Editing a nanobody against a PepSY domain protein

The target is a PepSY domain-containing protein from Paracoccus yeei.

Target sequence: MKRILLASTLIAFGAPAFADTDPTADQVAKIDEALAAMTCEVDADNIDVENDGSFDLDDVICADGQYDIKLNADFTEKERRKE

Starting nanobody, numbered sequentially along the chain: QVQLQESGGGLVQPGGSLRLSCAASGRTGGIYRASWFRQAPGKEREFVAVALYSSGRKFYADSVQGRFTVSRDDAKNTVYLQMNSLKPEDTAVYYCAIRILNGDGRLRQYWGQGTQVTVSS

The predicted pose of the binder on its target:
């Protein structure tokens, strides 16, 4: 919802892509690089793309345990919370 | 459908070496990323190492840097973790994970069932 999708009227009110919350393959690749440099990894299914282009990462596995991590749209770490 | 089988674990003395293997079967595309994790009793699963095939880069947890090496054999669809200078702190179940691009354009991660590594005198 998803939707997305049919003869629906395209409205140019600047809505960020009503893209589902799933990242593109390119976004996943960039998230993988950023996380690997932090010695962390996330399952692609646990990545949500937010309306502002930031990323919510659930159940991130790092060298010192598991976290929820938020990344900025430029793939830098915004915050990390122990879970 | 993709299945991973880890092997190569066992009991080893401190200072010893083991090579873990992670063989992928049923796979039809290229491995996008291969990684290793470990989980000791009573602890959370933790990152050990990753090979990112899109960039060719590899990363290691600080606790294993210089002792462990990730590699692969494309002809065998197998990823390896070479573990040298093993310490009792390396005792854990080791899991491999690979990420493959599915036919629907999505990246999917698959996990092995784990192989036990015990480092004890």
């Amino acid at each position: 919802m998803k939707r997305i999708l049919l003869a629906s009227t395209l409205i140019a009110f600047g809505a960020p892509a009503f893209a589902d919350t799933d990242p593109t393959a390119d976004q996943v690749a960039k998230i993988d690089e950023a996380l690997a440099a932090m010695t962390c990894e996330v399952d692609a299914d646990n990545i949500d793309v937010e309306n502002d282009g930031s990323f919510d990462l659930d159940d991130v596995i790092c060298a010192d345990g598991q976290y929820d991590i938020k990344l900025n749209a430029d793939f830098t770490e915004k915050e990390r919370r122990k879970e | 459908q993709v299945q991973l089988q880890e092997s190569g674990g066992g009991l080893v003395q401190p200072g010893g070496s083991l090579r873990l293997s992670c063989a992928a079967s049923g796979r039809t595309g290229g491995i996008y990323r291969a990684s290793w994790f470990r989980q000791a009793p009573g602890k959370e699963r933790e990152f050990v190492a990753v090979a990112l095939y899109s960039s060719g880069r590899k990363f290691y947890a600080d606790s294993v840097q210089g002792r462990f090496t990730v590699s692969r054999d494309d002809a065998k669809n197998t990823v390896y973790l070479q573990m040298n200078s093993l310490k009792p702190e390396d005792t854990a179940v080791y899991y491999c994970a690979i990420r493959i691009l599915n036919g629907d354009g999505r990246l999917r991660q698959y996990w092995g069932q784990g192989t036990q590594v015990t480092v004890s005198s």

All structures and binding effects here were predicted by computation, and none was measured in an experiment.

The first design, Y32F, ranked lower than the starting nanobody. The CDR1 tyrosine had rested against target A29, whereas phenylalanine only grazed target A29 and D32. The two side chains differ by a hydroxyl, which may have helped seat the ring beside this partly acidic patch.

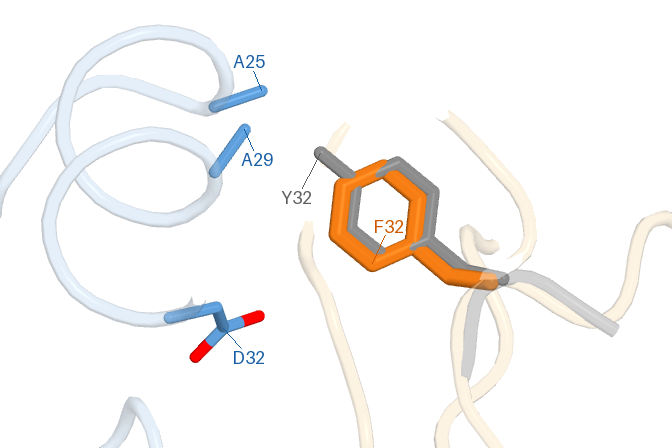
Y32F near target A25, A29 and D32, with the old side chain gray, the new one orange and the target's residues blue. The close-ups each come from a single predicted structure, whose polar contacts are dashed; the text counts only contacts that most of the models share.

F59W, in CDR2, was predicted to be very damaging. Tryptophan covered the same helix residues as phenylalanine, target A36 and A37, but the binder's framework F47 lost touch with target E41. The larger ring may have nudged the binder out of register.

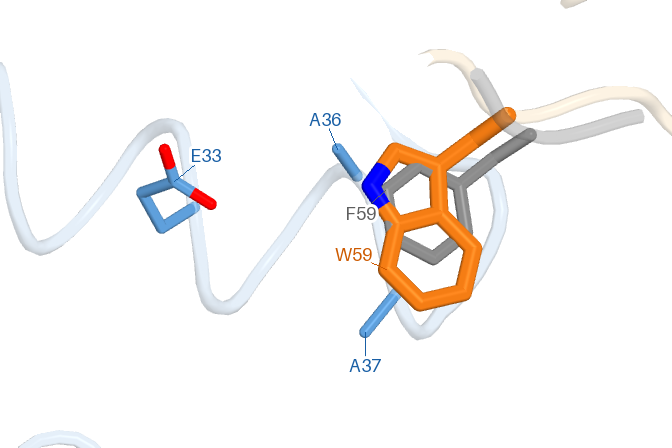
F59W beside target E33, A36 and A37.

S35R/L52H ranked far lower. Binder S35, in CDR1, had hydrogen-bonded to target E41, and L52, in CDR2, had lain against target D32 and E33. The variant could not be placed reliably on the target. Arginine suits an acid in charge but might not fit in a serine's space, though either edit could have been responsible.

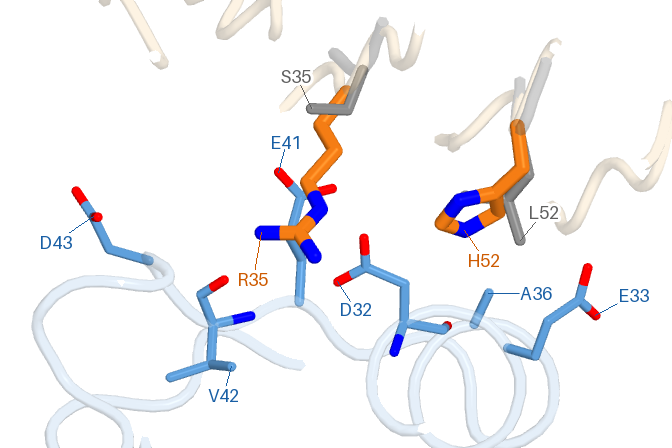
S35R/L52H overlaid on the earlier design's pose, near target D32, E33, A36 and E41.

With S35G/F59D, binding was predicted to be much weaker. Glycine gave up the hydrogen bond to target E41, and aspartate reached target A36 but no longer A37. Binder R99 gained a salt bridge to E41, while F47 lost contact with it, and binder R57 traded its salt bridge to target E33 for contact with A37. Removing a hydroxyl and putting a charge over alanines could both have been costly.

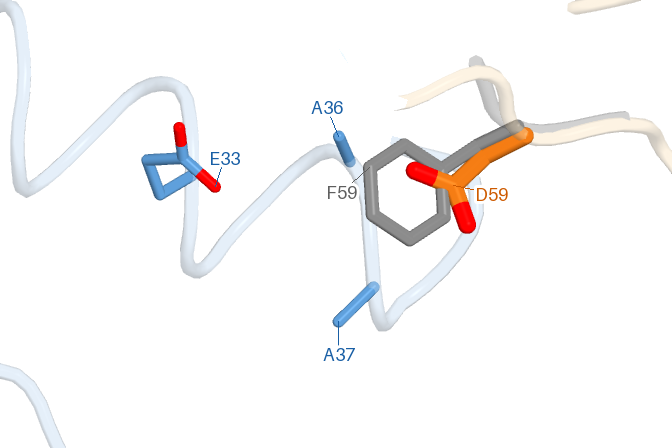
The F59D edit beside target E33, A36 and A37.

Q109Y, in CDR3, was predicted to impair binding severely. Like glutamine, tyrosine hydrogen-bonded to target E41, and it also leaned against that residue. These contacts do not explain the drop.

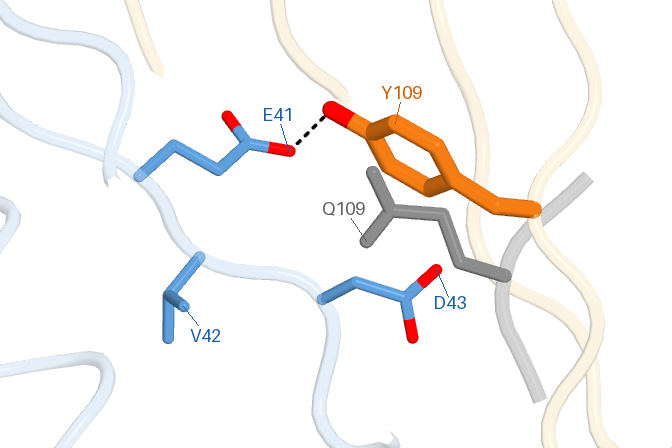
Q109Y near target E41, V42 and D43.

R33N/R99L ranked far below the starting nanobody. In CDR1, R33 had formed salt bridges with target D32 and E41. In CDR3, R99 had paired with D32, hydrogen-bonded to the backbone of target V42 and touched target A44. With both replaced, no dependable binding mode emerged, plausibly because neutral side chains could not balance the acids.

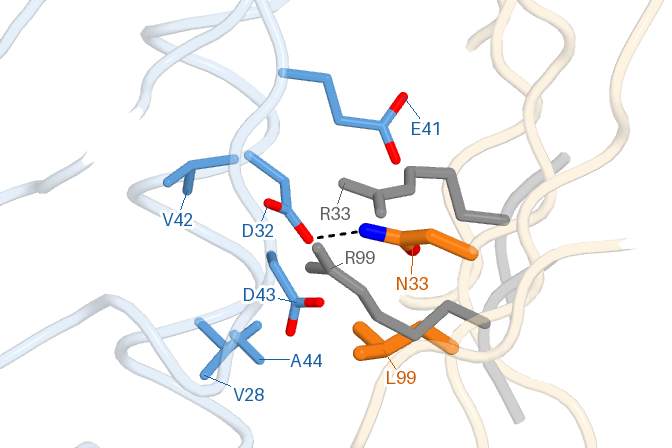
R33N/R99L among target D32, E41, V42 and A44.

L52F was predicted to improve binding and became the current lead. Phenylalanine kept leucine's contacts with target D32 and E33 and extended to A36, although binder R99 slipped away from target A44. The broader ring probably covered more of the helix face, where a small alanine leaves room for it.

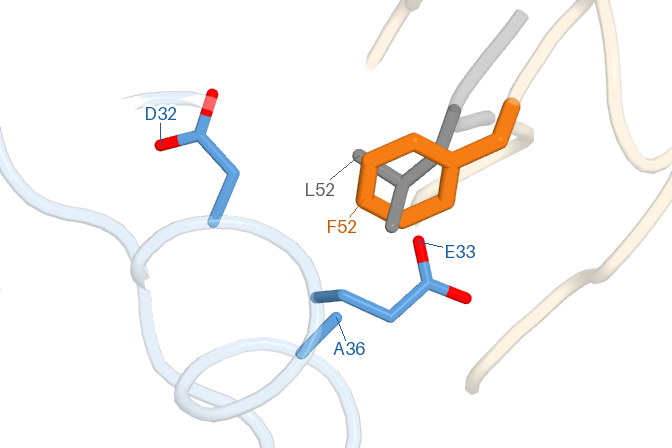
L52F against target D32, E33 and A36.

Added to the current lead, S35Y/F59V was predicted to be highly damaging. It put a bulky ring in place of the serine bonded to target E41 and shrank the side chain covering target A36 and A37. The resulting complex was too uncertain to tell whether crowding, lost coverage or both mattered.

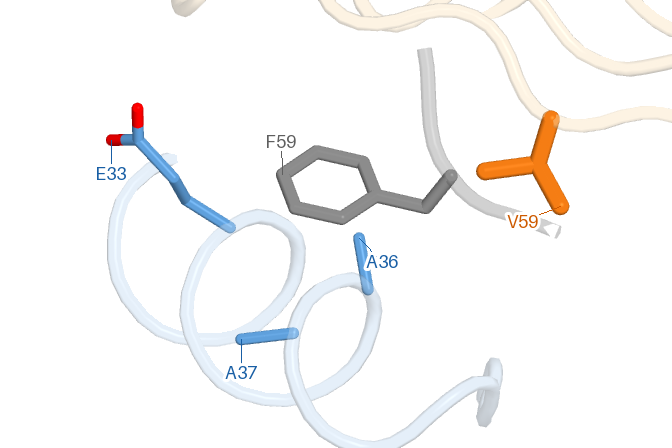
The F59V edit near target E33, A36 and A37.

R99Y/L107R, both in CDR3, also ranked far lower. Binder R99 had held target D32 and the V42 backbone, while L107 had made a nonpolar contact with target V28. The variant had no trustworthy placement. Its net charge was unchanged, which suggests that a positive charge is not equally useful everywhere in the loop.

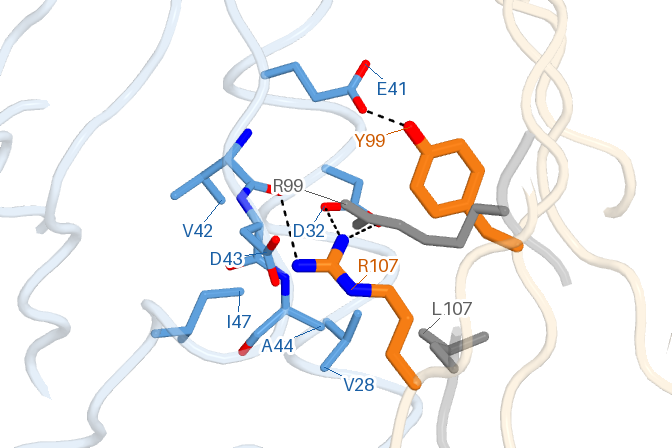
R99Y/L107R near target V28, D32, V42 and A44.

F59K was predicted to bind much more weakly than the current lead. Phenylalanine had covered target A36 and A37, but lysine only brushed A36. Although the target is acidic overall, these alanines offer no charge partner, and a flexible chain probably covers them poorly.

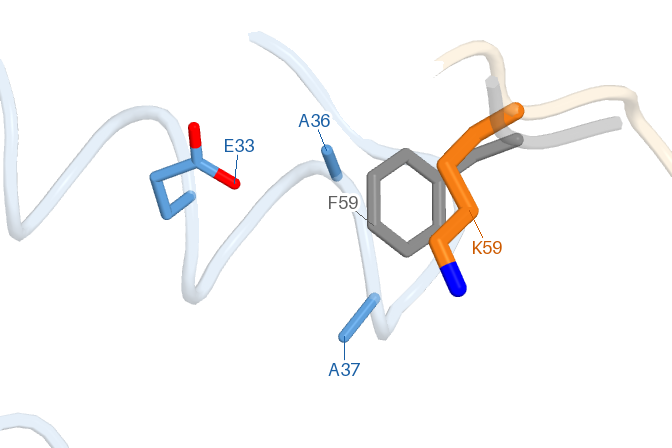
F59K beside target E33, A36 and A37.

G105V, in CDR3, ranked much lower. Glycine had been in marginal contact with target A25, and valine was just as marginal against target P23 and A25, so the contacts give no clear cause. Glycine allows backbone angles that valine resists, and the loop may have needed them.

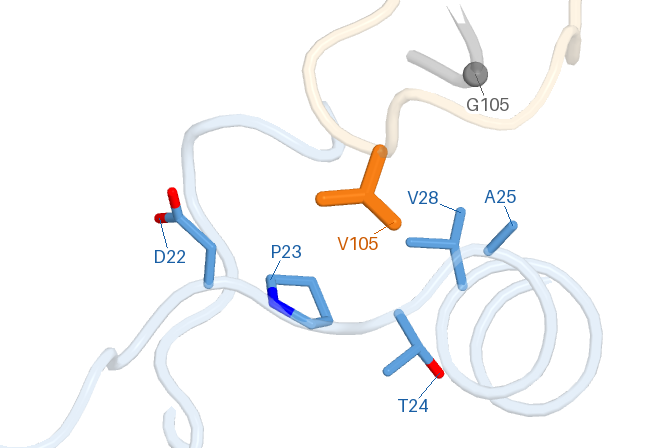
G105V near target P23, A25 and V28, with the old binder overlaid on the new pose.

R99K/Q109S was predicted to be advantageous and was carried forward alongside L52F. Lysine preserved the salt bridge to target D32 and the hydrogen bond to the V42 backbone, added a salt bridge to E41 and nestled against target D32 and A44. Serine gave up glutamine's bond to E41 but touched target D43 and hydrogen-bonded to the backbone of A44. Elsewhere, binder Y32 settled against target D32, and framework W111 hydrogen-bonded to D43. The smaller side chains may have let CDR3 fit more closely, though neither edit was tested alone.

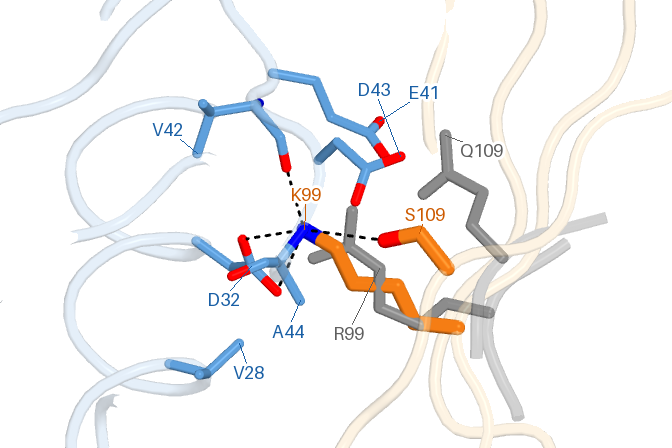
R99K/Q109S among target D32, E41, V42, D43 and A44.

For Y32L/R106A, the prediction was much weaker binding. In the current lead, binder Y32 touched target A29 and hydrogen-bonded to target D32, while R106, in CDR3, formed a salt bridge with target D20 and bonded to the P23 backbone. Leucine only skimmed A29 and D32, and alanine made no lasting contact. Binder L107 shifted from target A25 to A44, and K99 lost its close fit against target D32 and A44. Losing polar anchors in both loops was the likely cost.

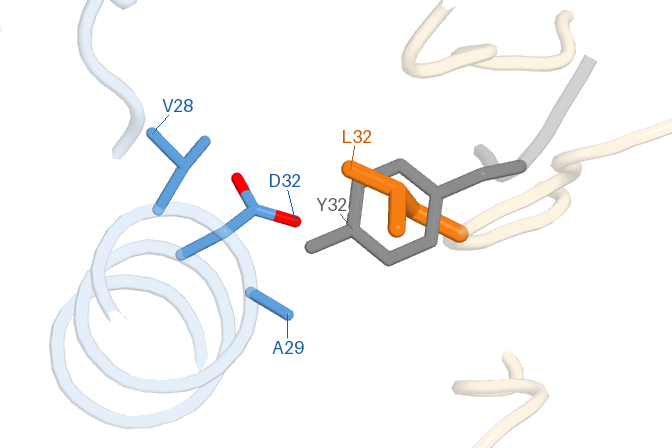
The Y32L edit near target V28, A29 and D32.

Y32D/F59E was predicted to impair binding greatly, and its position on the target was left uncertain. One acid replaced the tyrosine bonded to target D32, and the other replaced the ring over target A36 and A37. Charge repulsion and lost nonpolar contact may both have contributed.

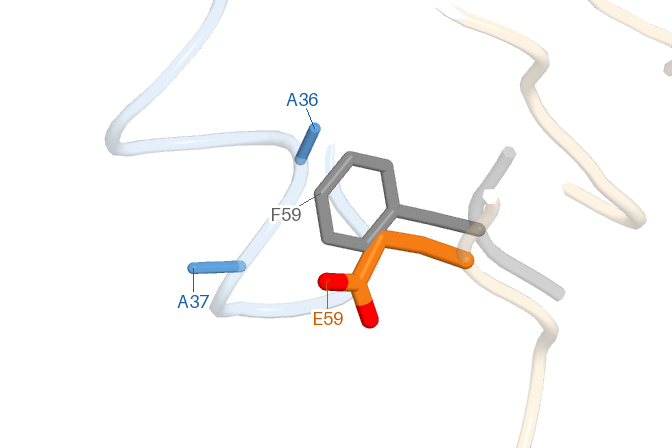
The F59E edit beside target A36 and A37.

S35D/S109K ranked far below the current lead. Binder S35 had bonded to target E41, and S109 had contacted target D43 and the A44 backbone. No reliable complex was predicted. An aspartate facing E41 would be expected to repel it, but the lysine's effect could not be separated out.

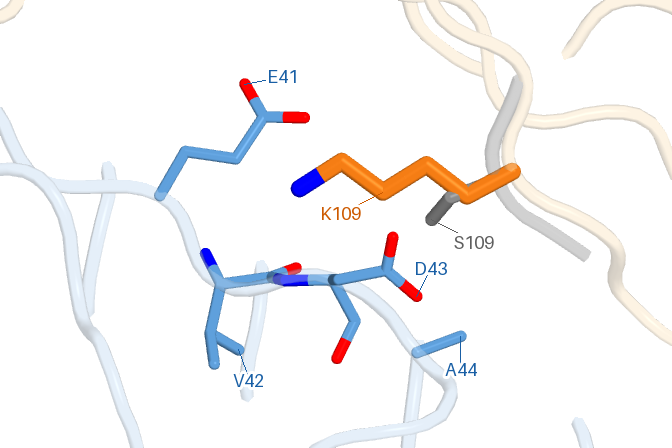
S35D/S109K laid onto the earlier design's pose, with S109K shown near target E41, D43 and A44.

L107V/S109R was predicted to bind more tightly and became the current lead. Valine stayed against target V28 and exchanged target A25 for A44. Arginine gave up serine's backbone bond but formed salt bridges with target E41 and D43. Binder K99 moved against E41 as F47 left it, and Y32 lay less closely on target A29 and D32. Pairing with the neighbouring acids is an appealing explanation, but the valine may share the credit.

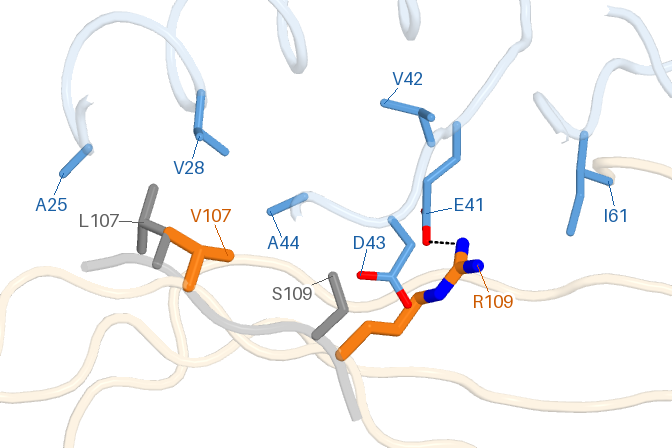
L107V/S109R near target V28, E41, D43 and A44.

That design was the best overall and ranked far higher than the start, with a confidently predicted interface. Relative to the starting nanobody, it carried L52F/R99K/L107V/Q109R.

Final sequence: QVQLQESGGGLVQPGGSLRLSCAASGRTGGIYRASWFRQAPGKEREFVAVAFYSSGRKFYADSVQGRFTVSRDDAKNTVYLQMNSLKPEDTAVYYCAIKILNGDGRVRRYWGQGTQVTVSS

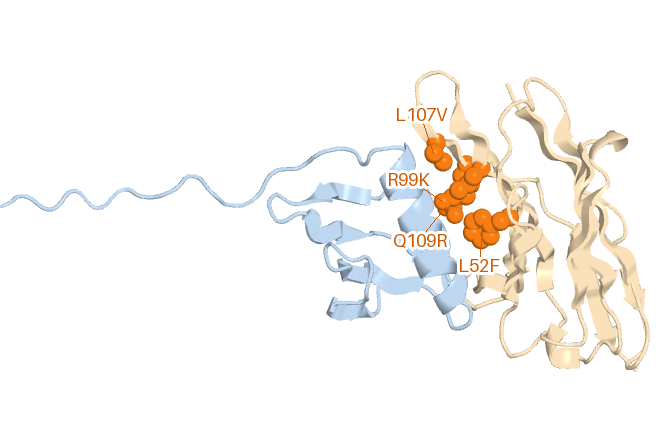
The final complex, with the target pale blue, the binder pale orange and the side chains that differ from the start as orange spheres.

For this target, the predictions favored positive side chains placed directly opposite its acids. Binder R33, K99 and R109 served the cluster of target D32, E41 and D43, while R57 paired with target E33 and R106 with target D22. Hydroxyl groups completed this network, with binder Y32 bonded to target D32 and the small S35 to E41.

The nonpolar patches favored a matched size: phenylalanines at binder positions 52 and 59 over the helix around target A36, and a compact aliphatic residue at 107 against target V28. The framework, which was never edited, also carried part of the modelled interface. Binder F37, R45 and W111 met target I61, F47 made a backbone hydrogen bond with target C62, and binder E44 paired with target K82.

The predictions argued against tryptophan or lysine at binder position 59, phenylalanine at 32, valine at 105 and tyrosine at 109. Designs that added acids, replaced S35 or removed the positive charge at 33, 99 or 106 also ranked far lower, although those edits always came in pairs and their individual costs remained uncertain.